Design review of a minibinder for ribosomal protein bS20

This site on the small ribosomal subunit protein bS20, from an unclassified Planctomycetota bacterium, posed a problem of charge and solvation. Its helices and a short loop were crowded with basic and polar side chains, and a binder had to compensate for the water it displaced from them.

Target sequence: MPHTRSAKKRHRQNVRRRARNKPVKTHLKTRVKKFNAAIAAGDAEQAKKQQLLLQKSFDRAVGRRIIHRNQARRKKSAAGLKLNKLLRADAGT

Starting binder, 63 residues: SRRERAIRRILEALRDAKGEGAVREVIWRNNRLYDDLLVAAGVDSMDMDELTDFALRVLRENA

Modelled complex:
Amino acid sequence: MPHTRSAKKRHRQNVRRRARNKPVKTHLKTRVKKFNAAIAAGDAEQAKKQQLLLQKSFDRAVGRRIIHRNQARRKKSAAGLKLNKLLRADAGT
Amino acid sequence: SRRERAIRRILEALRDAKGEGAVREVIWRNNRLYDDLLVAAGVDSMDMDELTDFALRVLRENA
């Protein structure tokens, strides 16, 4: 009985953590989608705004140990490359 | 090789880990190696819950 209580407590804690983290994961996906939409529309000002929001959201998720810092680094770097490509196209044409 | 020895140490730490929380901590502390292996395998990314679940499944299958 005591061992079962400890296992049940750890299980409940894991379930609660996953439930708390799920909205954050959904929010990260939404930020990526909004950024990519701004890039596809050629909207440099919106893309700049969405890049900053994306960076903040990913950094927060790393601090909460929801995602790896290296995963966040790759996602932020990919966004930066897309934005730079858009800005160069705007400036050079 | 150094990489092979590091992988072996991580696998031993996973087998010694007691419960999901300990497994999660091993994965977190060895983030760079896990991420490098996933990228090499063509897997885009997994969050910490997905990585932990995968490791727990592998440990059950090889217990």

All structures and outcomes here came from computational prediction, and none was measured. Each mutant was made from the working design, the best one up to that point, and compared with it.

1. S45A changed a binder loop serine that only grazed target Gln71 and Arg74. Predicted binding was greatly improved, and the mutation was kept. Alanine made equally slight contact, but binder Asn31 and Asp35 gained hydrogen bonds to target Gln71, while a hydrogen bond to target Asn14 and a salt bridge to target Arg65 disappeared. Removing the hydroxyl may have let helix 3 settle closer.

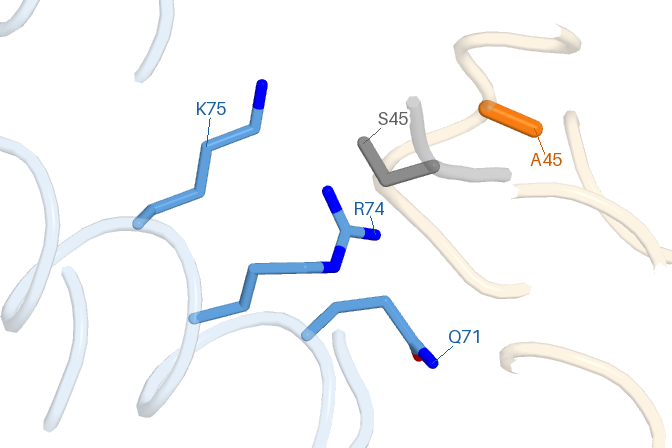
S45A, with the old side chain gray, the new one orange, and target Gln71, Arg74 and Lys75 blue. These views use one predicted model apiece and draw its polar contacts as dashes; a bond that most other predictions lack is treated as absent in the text.

2. R24I/R32T replaced two binder arginines. Arg24 lay against target Arg17 and hydrogen-bonded to the target's Arg65 backbone, while Arg32 brushed target Asn70. Computed binding went down sharply. Neither replacement made steady contact, and the binder shifted, losing the Asn31 and Asp35 hydrogen bonds to target Gln71. Either mutation could have been responsible.

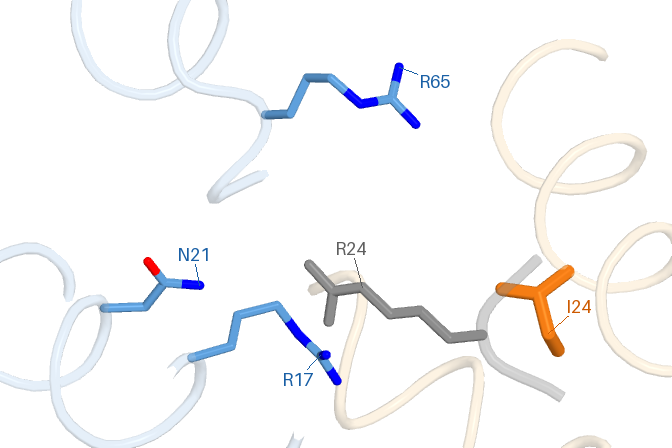
R24I with target Arg17, Asn21 and Arg65.

3. N31D put a charge on helix 3, where Asn31 touched target His68 and hydrogen-bonded to target Asn70 and Gln71. Predicted binding was much reduced, and no reliable complex emerged. In this arrangement, the neutral partners may have needed a hydrogen-bond donor, which the aspartate side chain lacked.

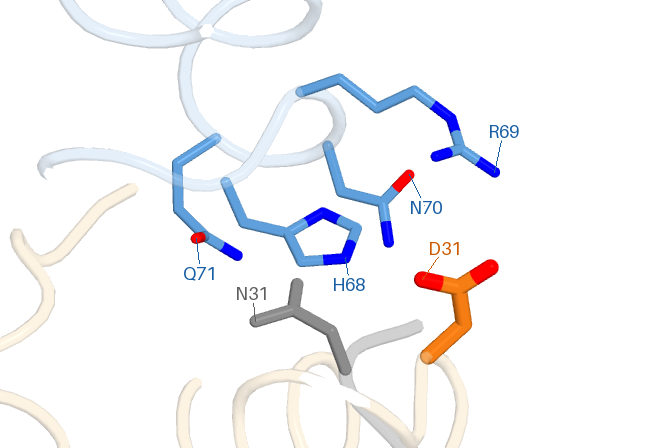
N31D overlaid on the earlier pose, with target His68, Arg69, Asn70 and Gln71.

4. R24H/D47L altered the arginine beside target Arg17 and Arg65, plus a loop aspartate that paired with target Lys25 and touched target Ile66. Computed binding fell steeply. The binder could not be placed with confidence, and lost polar contacts at either position might have contributed.

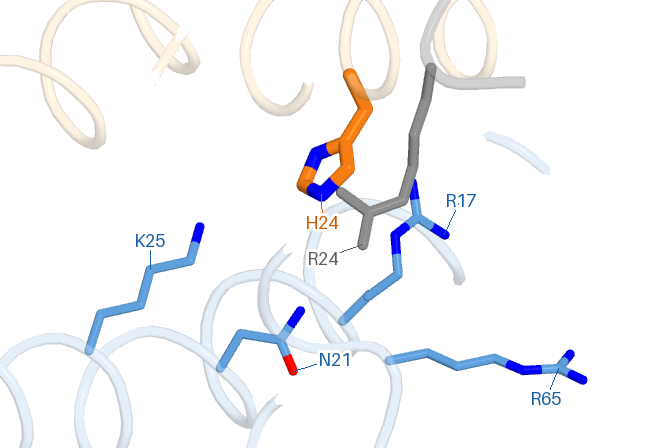
R24H with target Arg17, Asn21, Lys25 and Arg65.

5. R24I alone removed the side chain that reached target Arg17 and the Arg65 backbone. Predicted binding was greatly reduced, with no dependable pose. The mutation was therefore harmful without R32T, suggesting that arginine's length and polarity outweighed the nearby like charge.

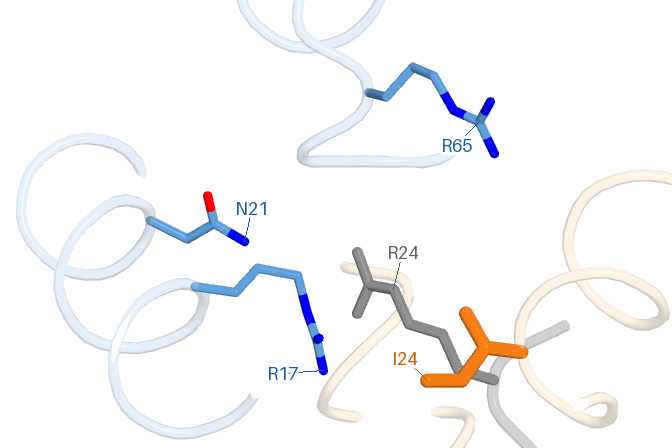
R24I beside target Arg17, Asn21 and Arg65.

6. N31Y placed an aromatic ring where the binder's asparagine met target His68, Asn70 and Gln71. Computed binding dropped heavily, and the placement became uncertain. Tyrosine was probably too bulky for this polar junction.

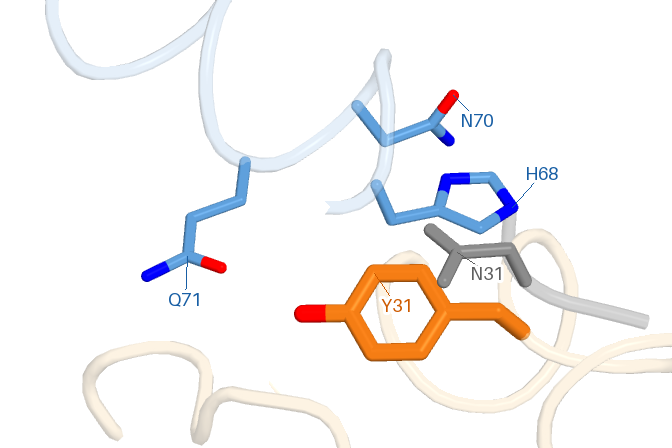
N31Y with target His68, Asn70 and Gln71.

7. D35A/L51F changed two binder residues resting against target Gln71; Asp35 also hydrogen-bonded to it and formed a salt bridge with target Arg74. Predicted binding was strongly reduced, leaving no credible pose. Lost charge and added bulk were both plausible causes.

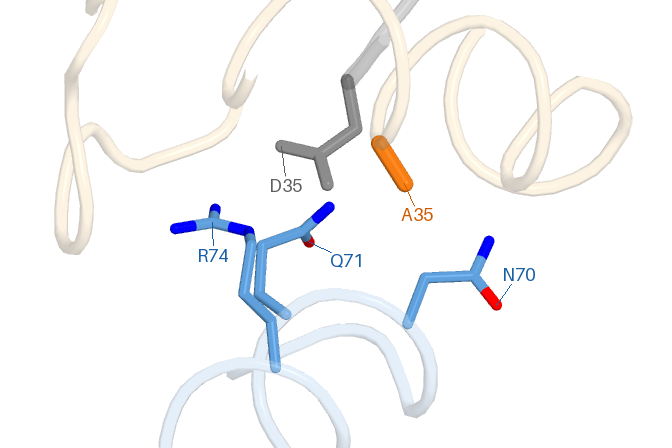
D35A overlaid on the earlier pose, with target Asn70, Gln71 and Arg74.

8. D35N neutralized the aspartate that engaged target Gln71 and Arg74. Computed binding went far down. The binder moved, its new asparagine only skimmed target Asn70, and binder Asn31 lost contacts with target His68 and Gln71. Because size hardly changed, the carboxylate itself seemed to matter.

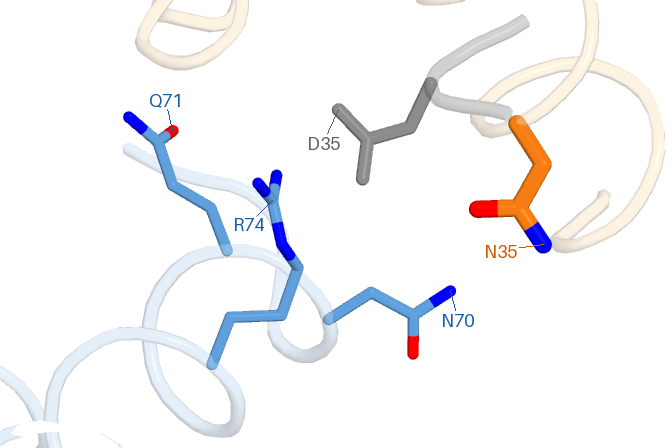
D35N with target Asn70, Gln71 and Arg74.

9. E20Q/N31R replaced a helix 2 glutamate paired with target Arg17 and Arg18, and the asparagine contacting target His68, Asn70 and Gln71. A large reduction in predicted binding followed, without a trustworthy complex. Both mutations made the binder more positive, which likely suited this basic surface poorly.

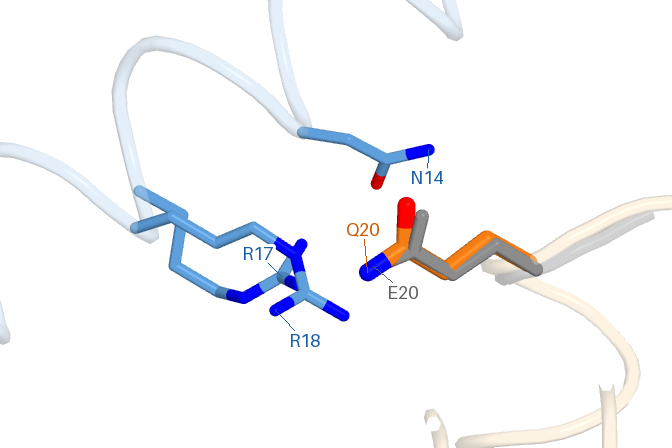
E20Q overlaid on the earlier pose, with target Asn14, Arg17 and Arg18.

10. M48E changed a helix 4 methionine that nestled against target Ile66 and shared a backbone hydrogen bond with it. Computed binding fell sharply. In a shifted pose, glutamate merely grazed target His68 and Gln71, and binder Glu20 lost its salt bridge to target Arg17. This patch apparently needed a nonpolar partner despite the surrounding positive charge.

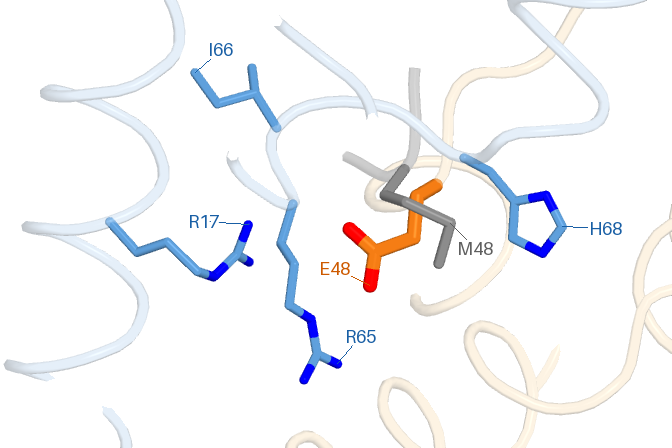
M48E with target Arg17, Arg65, Ile66 and His68.

11. R32H shortened a helix 3 residue that scarcely reached target Asn70. Predicted binding was greatly reduced, and no clear pose remained. So faint a contact did not explain the loss.

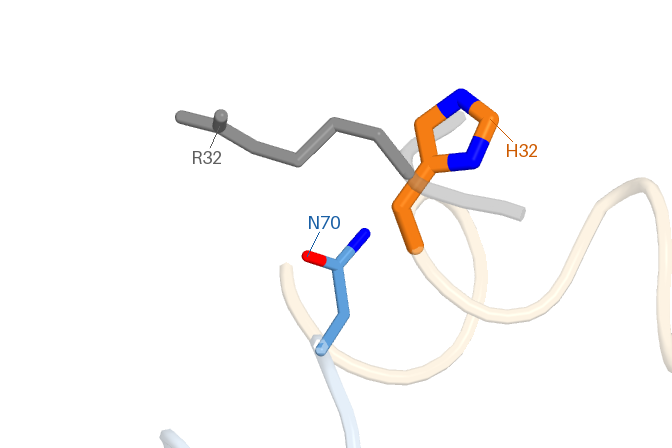
R32H with target Asn70.

12. E20H exchanged the glutamate that touched target Asn14 and paired with target Arg17 and Arg18. Computed binding went down by a wide margin. Histidine still touched Asn14 and hydrogen-bonded to Arg18, but this evidently could not replace the salt bridges.

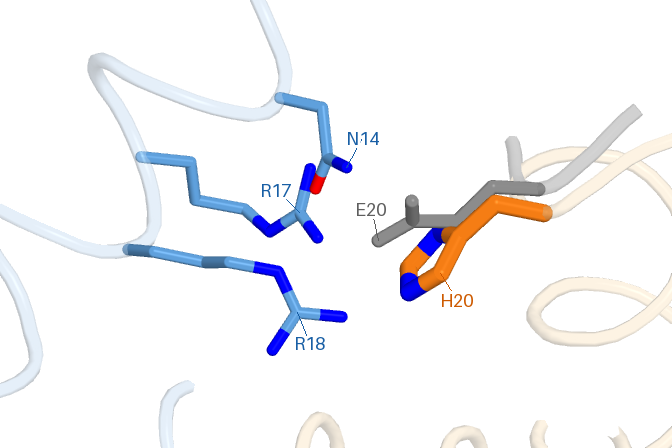
E20H with target Asn14, Arg17 and Arg18.

13. W28Q/R57E replaced a helix 2 tryptophan lying on target Arg65 and His68, and a helix 4 arginine without steady contact. Predicted binding was improved, and both mutations entered the working design. The pose shifted: Gln28 still touched target Arg65, the backbones of binder Gln28 and Arg29 hydrogen-bonded to target Arg69, and that of binder Ile27 to target His68. Binder Arg24 lost its hydrogen bond, and Glu20 its salt bridge to target Arg18. Glu57 made no lasting contact. A smaller residue at 28, a more negative binder, or both may have helped.

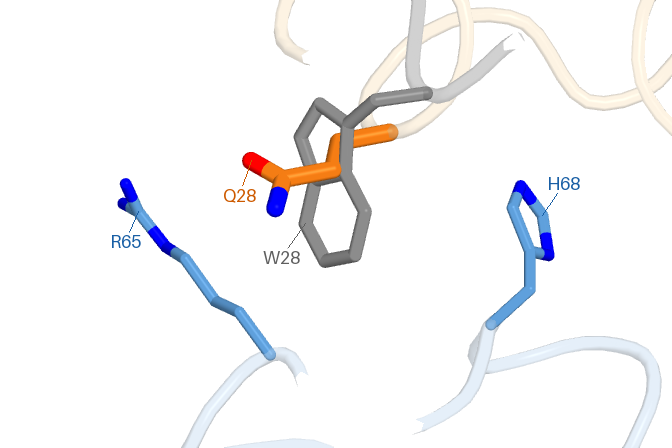
W28Q with target Arg65 and His68.

14. N31Q/D49Y enlarged binder Asn31, now contacting target Arg69 and Asn70, and Asp49, which formed salt bridges from helix 4 to target Arg17 and Lys25. Computed binding dropped steeply, and the complex was poorly defined. Losing the acid was a plausible cause, though the mutations were not separated.

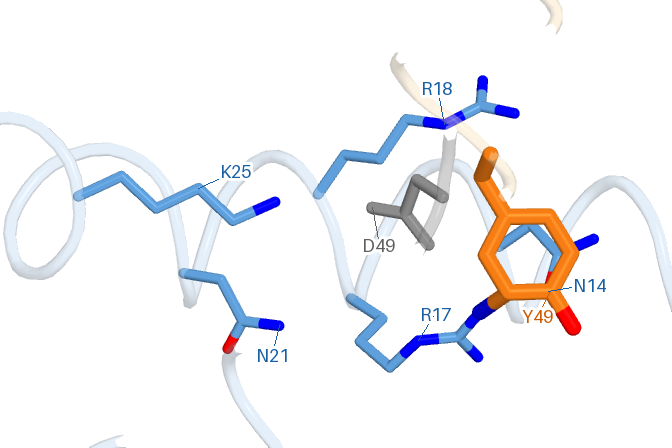
D49Y with target Asn14, Arg17, Arg18, Asn21 and Lys25.

15. R24F substituted a ring for the binder arginine still lying against target Arg17. Predicted binding was much reduced. Phenylalanine kept that packing without the like charge, but binder Arg29 lost its backbone hydrogen bond to target Arg69. Arg24's own hydrogen bond had already gone, so the contacts did not fully explain its value.

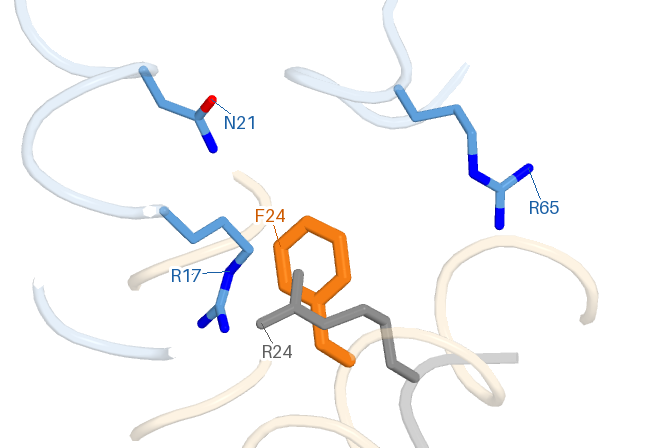
R24F with target Arg17, Asn21 and Arg65.

16. N31D/L51A changed the asparagine that hydrogen-bonded to target Arg69 and touched target Asn70, and a helix 4 leucine brushing target His68. Computed binding went up, and both mutations were kept. Asp31 formed a salt bridge with target Arg69, Ala51 had no steady contact, and binder Asp35 gained a hydrogen bond to target Asn70. Unlike in mutant 3, position 31 already faced a positive partner, which may explain the reversal, although L51A could also have contributed.

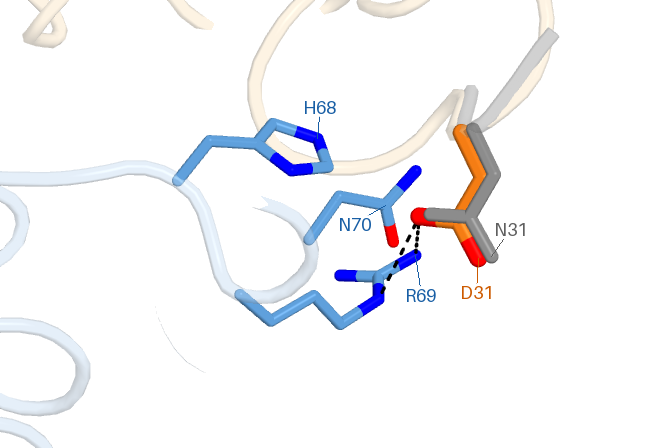
N31D with target His68, Arg69 and Asn70.

17. D31G/D47M removed the binder acids paired with target Arg69 and Lys25, respectively. Predicted binding was severely reduced, and the binder found no reliable position. The missing salt bridges probably mattered, in unknown proportions.

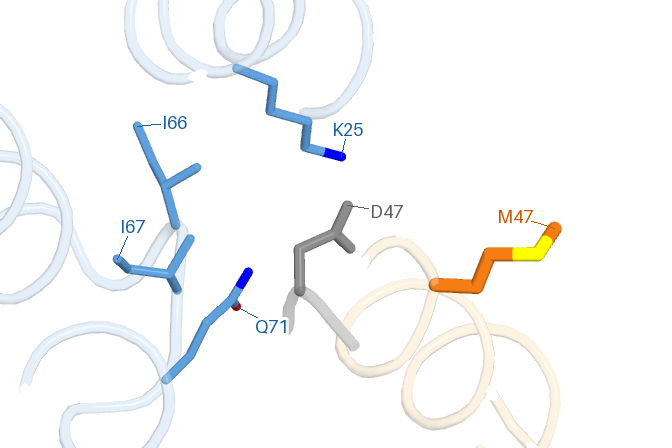
D47M overlaid on the earlier pose, with target Lys25, Ile66, Ile67 and Gln71.

18. D49E lengthened the acid held among target Arg17, Arg18 and Lys25. Computed binding fell a long way, with no convincing pose. Since the charge was preserved, this cluster seemed to require aspartate's shorter reach.

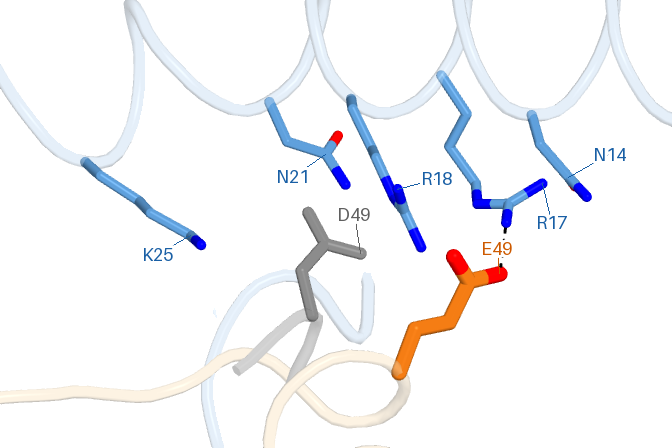
D49E with target Asn14, Arg17, Arg18, Asn21 and Lys25.

19. L38Y/D49Y replaced a helix 3 leucine that grazed target Arg74, and the aspartate paired with target Arg17, Arg18 and Lys25. Predicted binding was greatly reduced, and the pose was unresolved. This fitted a need for aspartate at 49, though bulk at 38 may also have hurt.

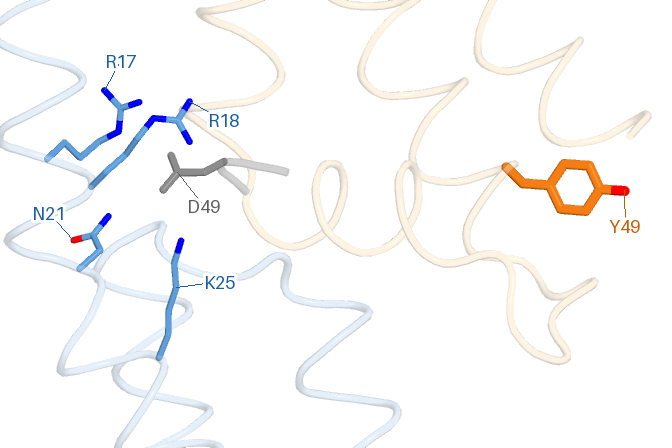
D49Y overlaid on the earlier pose, with target Arg17, Arg18, Asn21 and Lys25.

The best design was mutant 16, carrying W28Q/N31D/S45A/L51A/R57E. Its interface was modelled with confidence, and its predicted binding was greatly improved over the start.

Final sequence: SRRERAIRRILEALRDAKGEGAVREVIQRNDRLYDDLLVAAGVDAMDMDEATDFALEVLRENA

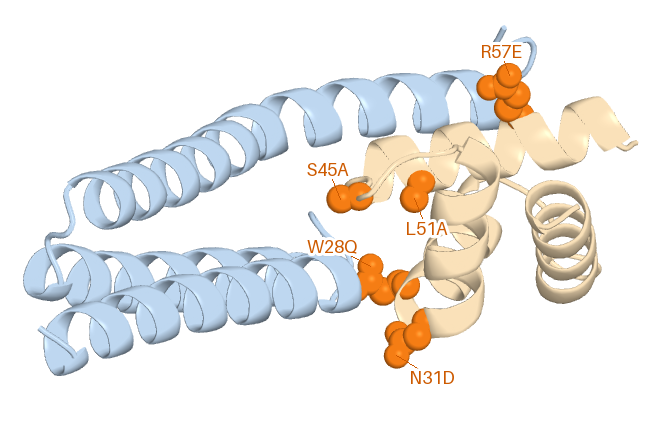
The final complex, with the target pale blue, the binder pale orange, and side chains differing from the start as orange spheres.

The predictions favored precisely placed acids around a nonpolar contact. Binder Glu20 paired with target Arg17, Asp35 with target Arg74, and Asp49 with target Arg17, Arg18 and Lys25, while Met48 lay along the target loop from Arg65 to His68. Single mutations supported each of these choices. Asp31 opposite target Arg69 and Asp47 opposite target Lys25 also appeared useful, though their support came from paired mutations, and Asp31 seemed to depend on the pose. The salt bridges from Glu25 to target Arg65 and from Asp53 to target Arg18 were never tested by mutation.

Elsewhere on the binder, the predictions favored alanine at 45, Gln28 together with Glu57, and keeping Arg24 and Arg32 despite their unremarkable contacts. They disfavored neutralizing the interface acids, lengthening Asp49, putting an acid at 48, and placing bulky side chains at 31.